# Reading a minibinder's interface with a cyanobacterial toxin

The target is a toxin from Cyanophyceae, the cyanobacteria, or possibly one domain of it. The site combines its N-terminal strand with neighbouring helices and mixes hydrophobic and charged side chains.

Target sequence: MSWYRISTQAMQDLENIWNYVAEYSPQAADNLFDKLREKFPKVAKFPQMGQQRFNLAPSLRSFPVGSYLIFYRPIDQGIEIVRILRGTQNIEQIFGEVEDTEQES

Starting minibinder, 79 residues: NPTVERLRLAARIALDPKADKEYFHPLFVTAIEEIAAQDPSKAEKAKAAAEYFKKIFGRGVMPTKEELAKLDRMIEALQ

The predicted pose of the binder on its target:
């Protein structure tokens, strides 16, 4: 059986995405949220299907949904959803260098 | 209220039979504690929502539509 978990940070990512899109259209935000979440069980069924991202973190993989990437890692009996990010974000900074001193000024 | 919105999104994901329900319980409880800290007058309602969430998702079977509607109303009352 294949399961998925969602990390606390990935839930925060979903909330941020929903709120960002909902300022434009709550219906579009709900539609995007549903589009993202429906992929979670599909990826959990075939954990190796996403693109390898081992340069960012051990065992990390990504799966594209529109302009977003679902970042996950395989675990026993499924996957853990680690982050959900736009493809235009600085992904290497988010995973490798959590302290961005330019953001703290 | 961003914390209430997080609760709604988490509840919608918890409907998925493939989602690990034990993993959602701590996320839900943490959000309820934040709401109670922000507004103590909502503490009883927040505690009731957390207890109800644990009850309907902790049985090993999917909640009914009526149970989900009740949870949604309890979450909405926290706004």
């Amino acid at each position: 059986m294949s399961w998925y978990r969602i990390s606390t940070q990935a839930m925060q990512d979903l909330e941020n995405i929903w709120n960002y899109v909902a300022e434009y259209s709550p219906q579009a935000a709900d539609n995007l949220f549903d589009k993202l979440r429906e992929k979670f069980p599909k990826v959990a069924k075939f954990p190796q299907m996403g693109q390898q991202r081992f340069n960012l973190a051990p065992s990390l993989r990504s799966f594209p949904v529109g302009s977003y990437l679902i970042f996950y890692r395989p675990i026993d009996q499924g996957i853990e959803i680690v982050r959900i990010l736009r493809g235009t974000q600085n992904i290497e900074q988010i995973f490798g260098e959590v302290e961005d001193t330019e953001q703290e000024s | 209220n961003p914390t209430v919105e997080r609760l709604r999104l988490a509840a919608r994901i918890a409907l998925d039979p493939k989602a690990d329900k034990e993993y959602f319980h701590p996320l839900f409880v943490t959000a309820i504690e934040e709401i109670a800290a922000q507004d103590p007058s909502k503490a009883e309602k927040a505690k009731a929502a957390a207890e109800y969430f644990k009850k309907i998702f902790g049985r090993g079977v999917m909640p009914t539509k009526e149970e989900l509607a009740k949870l949604d109303r309890m979450i909405e009352a926290l706004q």

The binder's first helix lies against the target's Glu15, Trp18 and Phe33, while the following loop and second helix run along the target from Tyr4 to Thr8. All structures and outcomes here are computed predictions, not measurements.

## Round 1: leucine 9 to arginine, tyrosine 23 to valine

Binder Leu9 rests on the target's Glu15, Trp18 and Phe33, and binder Tyr23 on the target's Arg5, Ile6 and Ser7. Do these substitutions strengthen or weaken the complex?

Result: They are predicted to weaken it.

No reliable binding arrangement emerges. Placing a charge among aromatic rings may be costly, but either substitution could be responsible.

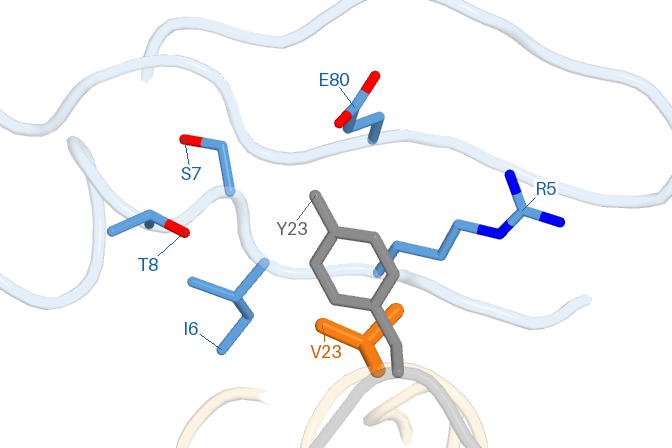
Tyrosine 23 (gray) to valine (orange), overlaid on the earlier pose, with target Arg5, Ile6 and Ser7 in blue. In every panel, a dashed line is a polar contact in that particular model; a bond that most other predictions lack is treated as absent in the text.

## Round 2: proline 2 to lysine, isoleucine 13 to tyrosine

Binder Pro2 grazes target Glu15, while binder Ile13 nestles among target Tyr4, Ile6, Met11, Phe33 and Arg37. Does this pair give the target a stronger partner?

Result: No, a weaker one is predicted.

The binder's placement becomes uncertain. Tyrosine may be too bulky for that hydrophobic cluster, although its effect is not isolated.

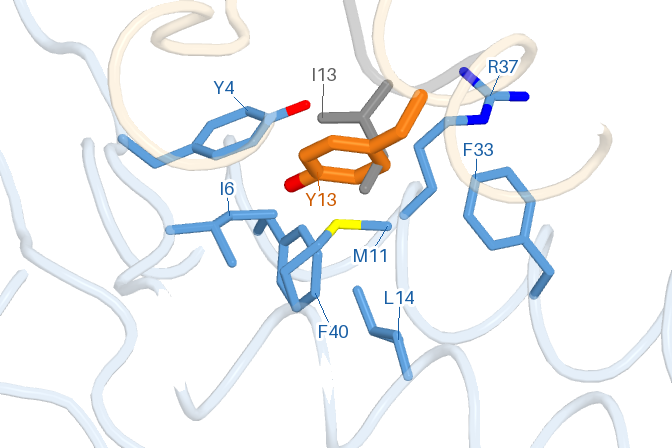
Isoleucine 13 to tyrosine, with target Tyr4, Ile6, Met11 and Phe33.

## Round 3: arginine 12 to asparagine

In the binder's first helix, Arg12 forms salt bridges with target Asp30 and Asp34 and leans on Phe33. Would the variant outcompete the starting design?

Result: No, it would be expected to lose.

Its contacts cannot be assigned confidently. Short, neutral asparagine probably cannot replace the charge pairing.

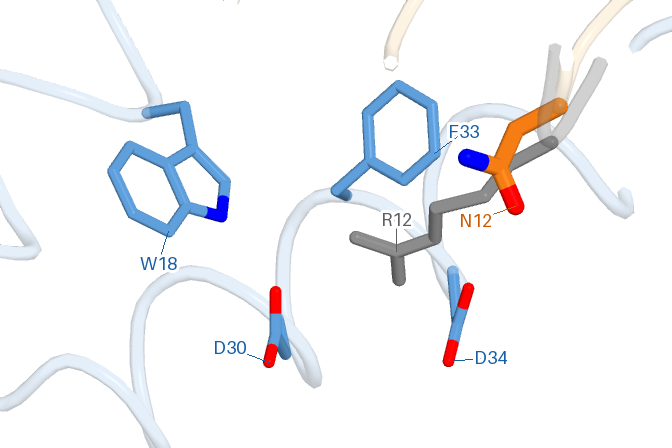
Arginine 12 to asparagine, overlaid on the earlier pose, with target Asp30, Phe33 and Asp34.

## Round 4: arginine 8 to lysine

Arg8, in the same binder helix, has no steady contact with the target. Does lysine improve recognition?

Result: No, predicted recognition worsens.

The pose becomes unreliable even though the charge is kept. The contacts do not explain why.

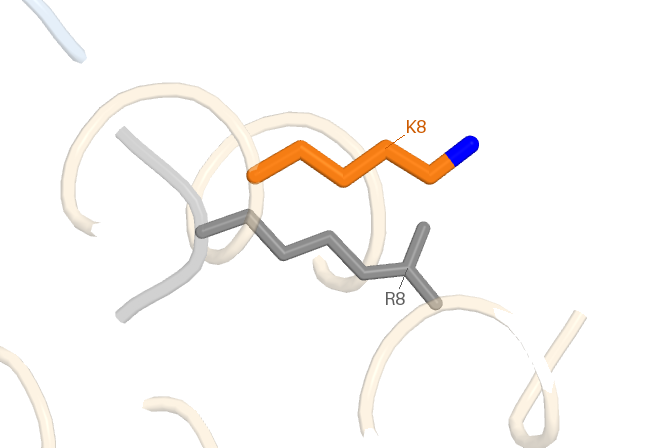
Arginine 8 to lysine, with no target residue close enough to draw.

## Round 5: tyrosine 23 to asparagine, threonine 30 to glutamine

In the binder's second helix, Tyr23 covers target Arg5, Ile6 and Ser7, while binder Thr30 has no consistent partner. True or false: this variant binds less tightly than the start.

Result: False; it is predicted to bind more tightly, and both substitutions carry forward.

Binder Asn23 still touches target Arg5 and hydrogen-bonds to the backbone of Ile6. Binder Gln30 brushes target Thr8, and binder Leu9 loses contact with target Glu15. A small amide plausibly suits the strand's backbone, but neither substitution can take sole credit.

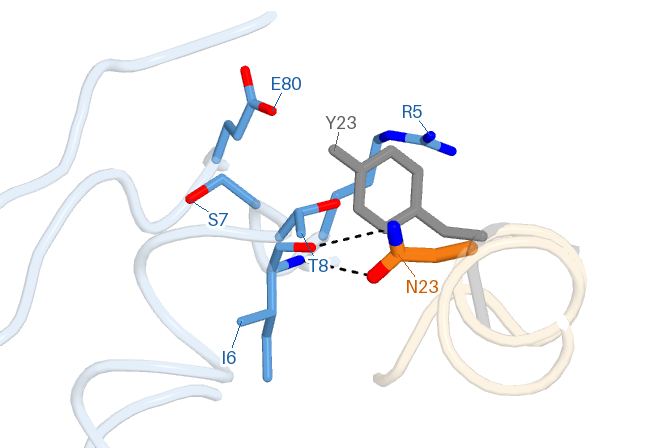
Tyrosine 23 to asparagine, with target Arg5, Ile6, Ser7 and Thr8.

## Round 6: alanine 19 to lysine

Ala19, in the binder's loop, sits against target Tyr4. Is lysine a gain, a loss or a wash?

Result: A large predicted loss.

No dependable pose remains. The long side chain may crowd a loop that makes backbone hydrogen bonds with target Tyr4.

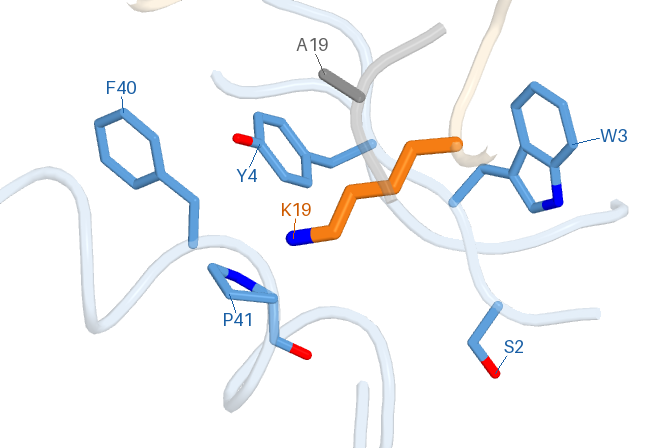
Alanine 19 to lysine, overlaid on the earlier pose, with target Trp3, Tyr4 and Pro41.

## Round 7: arginine 6 to histidine

Arg6, in the binder's first helix, forms a salt bridge with target Glu15. Does histidine strengthen or weaken the complex?

Result: It weakens the modelled complex.

Histidine hydrogen-bonds to target Glu15 and Asn19, and binder Phe24 now meets target Ile6. These additions apparently fail to repay the lost salt bridge.

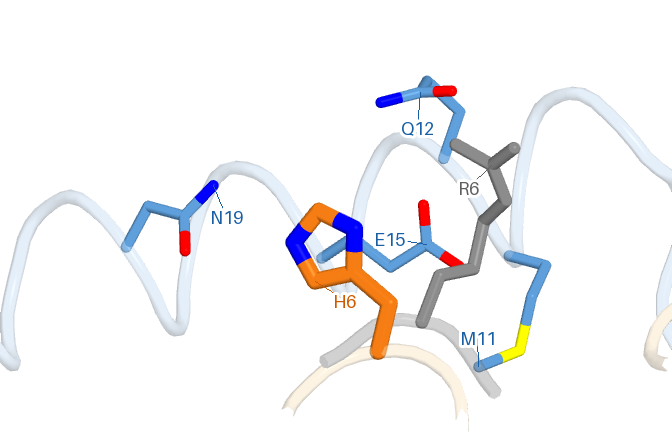
Arginine 6 to histidine, with target Met11, Glu15 and Asn19.

## Round 8: leucine 27 to asparagine

Leu27, in the binder's second helix, lies against target Thr8 and Met11. Does asparagine make a stronger partner than the best design so far?

Result: No, a far weaker one, by prediction.

The complex is poorly defined. Asparagine's polar amide probably makes a poor neighbour for the hydrophobic methionine.

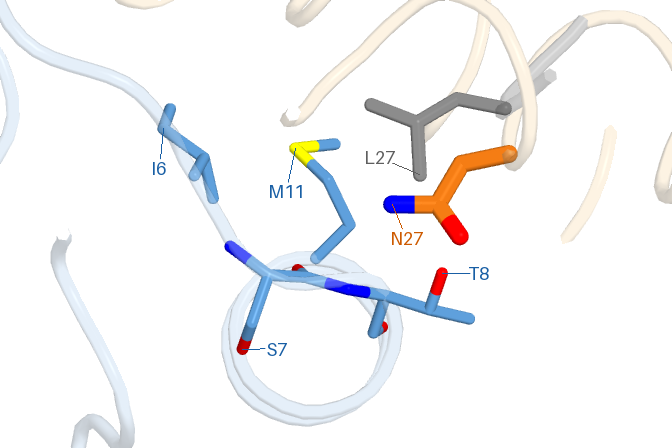
Leucine 27 to asparagine, overlaid on the earlier pose, with target Thr8 and Met11.

## Round 9: arginine 12 to histidine

Binder Arg12 pairs with target Asp30 and Asp34 and touches Phe33, but also lies near the target's positive Arg37. Would a histidine variant outcompete the best design so far?

Result: No, it would be expected to lose heavily.

No convincing pose appears. Like asparagine, histidine is shorter and mostly neutral, suggesting that reaching the aspartates matters more than easing repulsion.

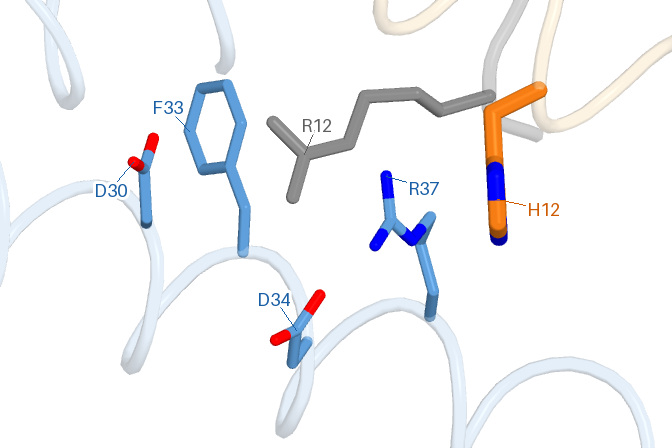
Arginine 12 to histidine, with target Asp30, Phe33, Asp34 and Arg37.

## Round 10: phenylalanine 24 to leucine

Phe24, in the binder's second helix, makes no sustained target contact. Does leucine improve recognition?

Result: Yes, predicted recognition improves, and the substitution is kept.

Leucine makes no steady contact either, so the interface offers no explanation. It might fit better within the binder itself.

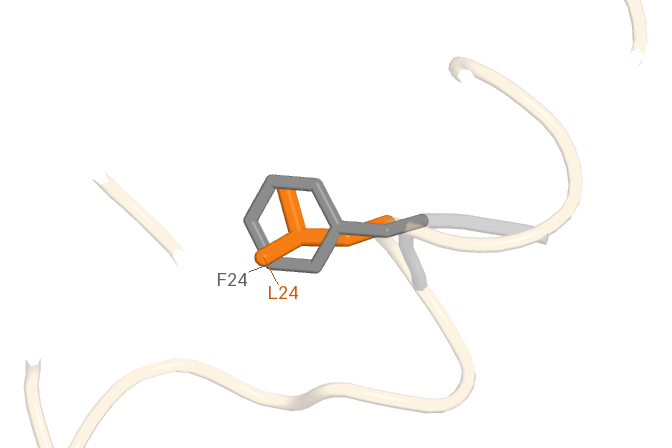
Phenylalanine 24 to leucine, with no target residue near enough to show.

## Round 11: aspartate 16 to valine

Asp16, in the binder's loop, hydrogen-bonds to target Tyr4 and touches both it and Pro41. True or false: the valine variant binds less tightly.

Result: True, predicted binding is much weaker.

The binder has no trustworthy placement. Valine's side chain cannot accept a hydrogen bond, which may leave the loop unanchored.

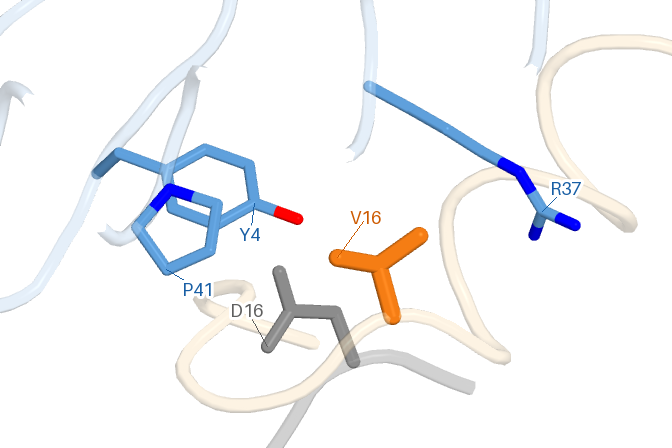
Aspartate 16 to valine, with target Tyr4, Arg37 and Pro41.

## Round 12: isoleucine 13 to valine

From the first helix, binder Ile13 reaches target Tyr4, Ile6, Met11 and Phe33. Is trimming it a gain, a loss or a wash?

Result: A computed loss.

Valine keeps the other contacts but misses target Met11. Isoleucine's extra carbon probably helps fill the space.

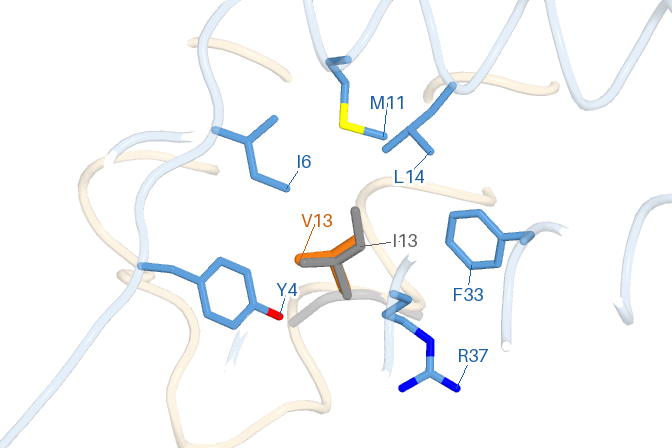
Isoleucine 13 to valine, with target Tyr4, Ile6, Met11 and Phe33.

## Round 13: leucine 9 to glycine

Binder Leu9 now sits among target Leu14, Trp18 and Phe33. Does glycine strengthen or weaken the complex?

Result: It greatly weakens the predicted complex.

The pose is left in doubt. Glycine removes the hydrophobic side chain and may also loosen the first helix.

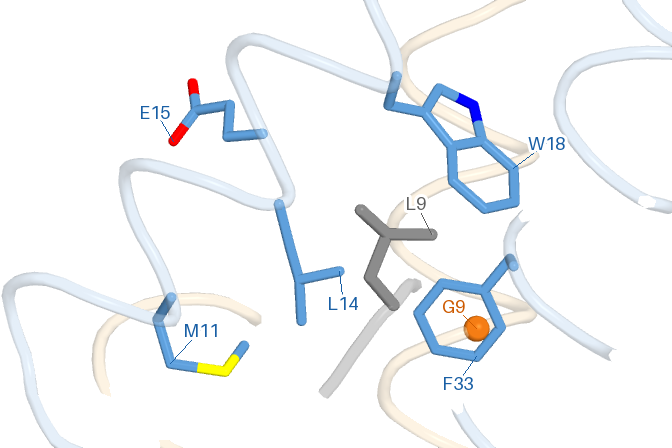
Leucine 9 to glycine, with target Leu14, Trp18 and Phe33.

## Round 14: aspartate 16 to alanine

Binder Asp16 offers a hydrogen bond to target Tyr4 and lies against Pro41. Does little alanine give the target a stronger partner?

Result: No, a much weaker one is expected.

The arrangement is again uncertain. Since alanine and valine both fare badly, the missing carboxylate is a likelier cause than valine's branched shape.

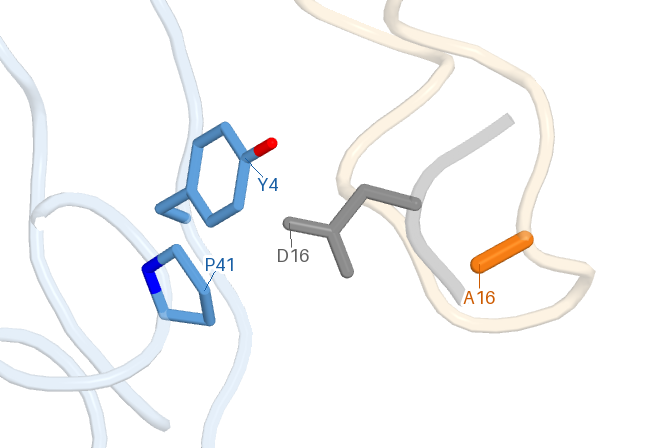
Aspartate 16 to alanine, overlaid on the earlier pose, with target Tyr4 and Pro41.

## Round 15: proline 26 to glutamate

Pro26 lies in the binder's second helix without a steady target contact. Would the glutamate variant outcompete the best design so far?

Result: Yes, by a wide predicted margin, and the substitution carries forward.

Glutamate only skims target Arg5, but binder Lys18 gains packing and a backbone hydrogen bond with target Trp3. Binder Glu5 also comes near the like-charged target Asp30. Proline interrupts helical hydrogen bonding, so replacing it may steady the helix and seat the adjoining loop better.

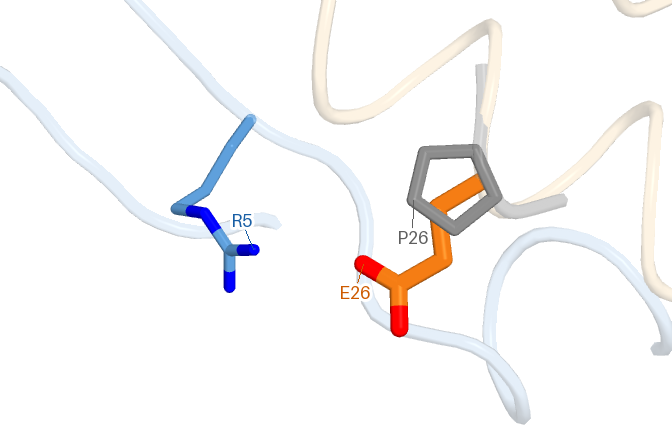
Proline 26 to glutamate, with target Arg5.

## Round 16: asparagine 23 to tryptophan

Binder Asn23 touches target Arg5 and hydrogen-bonds to the backbone of Ile6. Does tryptophan improve recognition?

Result: No, modelled recognition worsens sharply.

Tryptophan keeps both interactions, yet binder Lys18 loses its hold on target Trp3, and binder Glu5 is no longer near target Asp30. The large ring may shift the binder enough to disturb the loop.

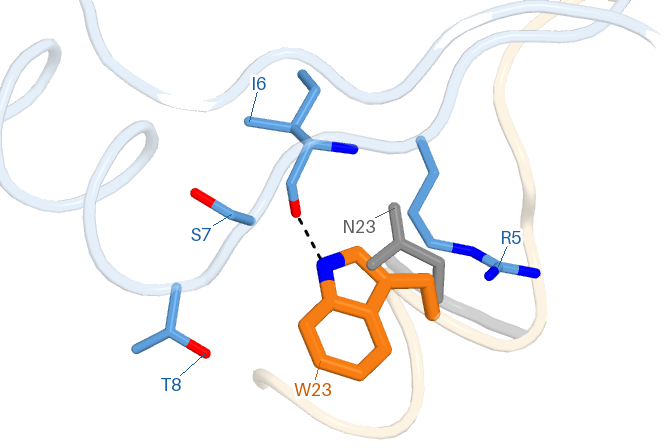
Asparagine 23 to tryptophan, with target Arg5, Ile6, Ser7 and Thr8.

## Round 17: proline 2 to asparagine

At the start of the first helix, binder Pro2 lightly touches target Glu15 and Asn19. True or false: the asparagine variant binds less tightly.

Result: False; predicted binding is roughly equal, and proline stays.

Asparagine makes the same glancing contacts, while binder Leu9 loses touch with target Leu14. Position 2 seems too peripheral to matter much here.

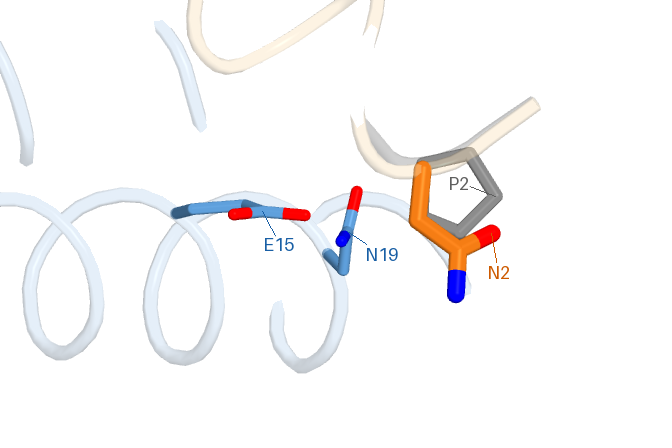
Proline 2 to asparagine, with target Glu15 and Asn19.

## The best design and what the target favors

The best design overall is predicted to bind far better than the start. It carries tyrosine 23 to asparagine, phenylalanine 24 to leucine, proline 26 to glutamate and threonine 30 to glutamine.

Final sequence: NPTVERLRLAARIALDPKADKENLHELFVQAIEEIAAQDPSKAEKAKAAAEYFKKIFGRGVMPTKEELAKLDRMIEALQ

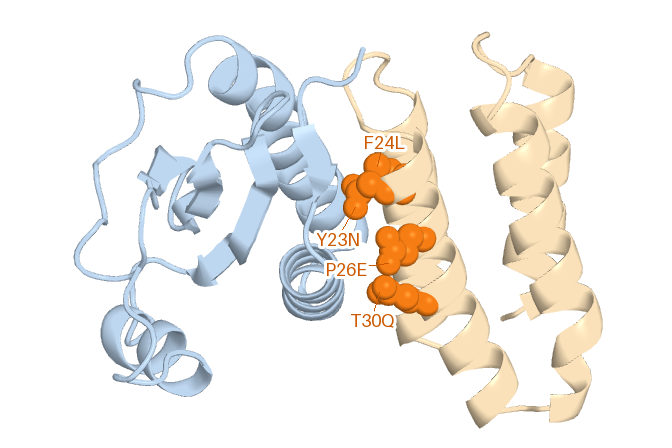
The final complex, with the target pale blue, the binder pale orange and side chains that differ from the start as orange spheres.

The predictions favor aliphatic side chains at binder positions 9, 13 and 27, where leucine, isoleucine and leucine together cover the target's Ile6, Met11, Leu14, Trp18 and Phe33. Beside this patch they favor long, positive side chains: binder Arg6 for target Glu15, and binder Arg12 for target Asp30 and Asp34.

Along the target's strand, they favor a close-fitting binder loop, with a hydrogen-bonding Asp16, a small Ala19, and the backbones of Lys18 and Asp20 paired with target Tyr4. In the second helix, amides at 23 and 30, introduced together, hydrogen-bond to target Ile6 and Thr8. Binder Leu24 and Glu26 are preferred despite little direct contact.

The predictions argue against shrinking the hydrophobic anchors or making them polar, giving up the salt bridges or the carboxylate at 16, and adding bulk at 19 or 23. They also disfavor lysine at 8 and proline at 26, so even positions without a steady target contact deserve care.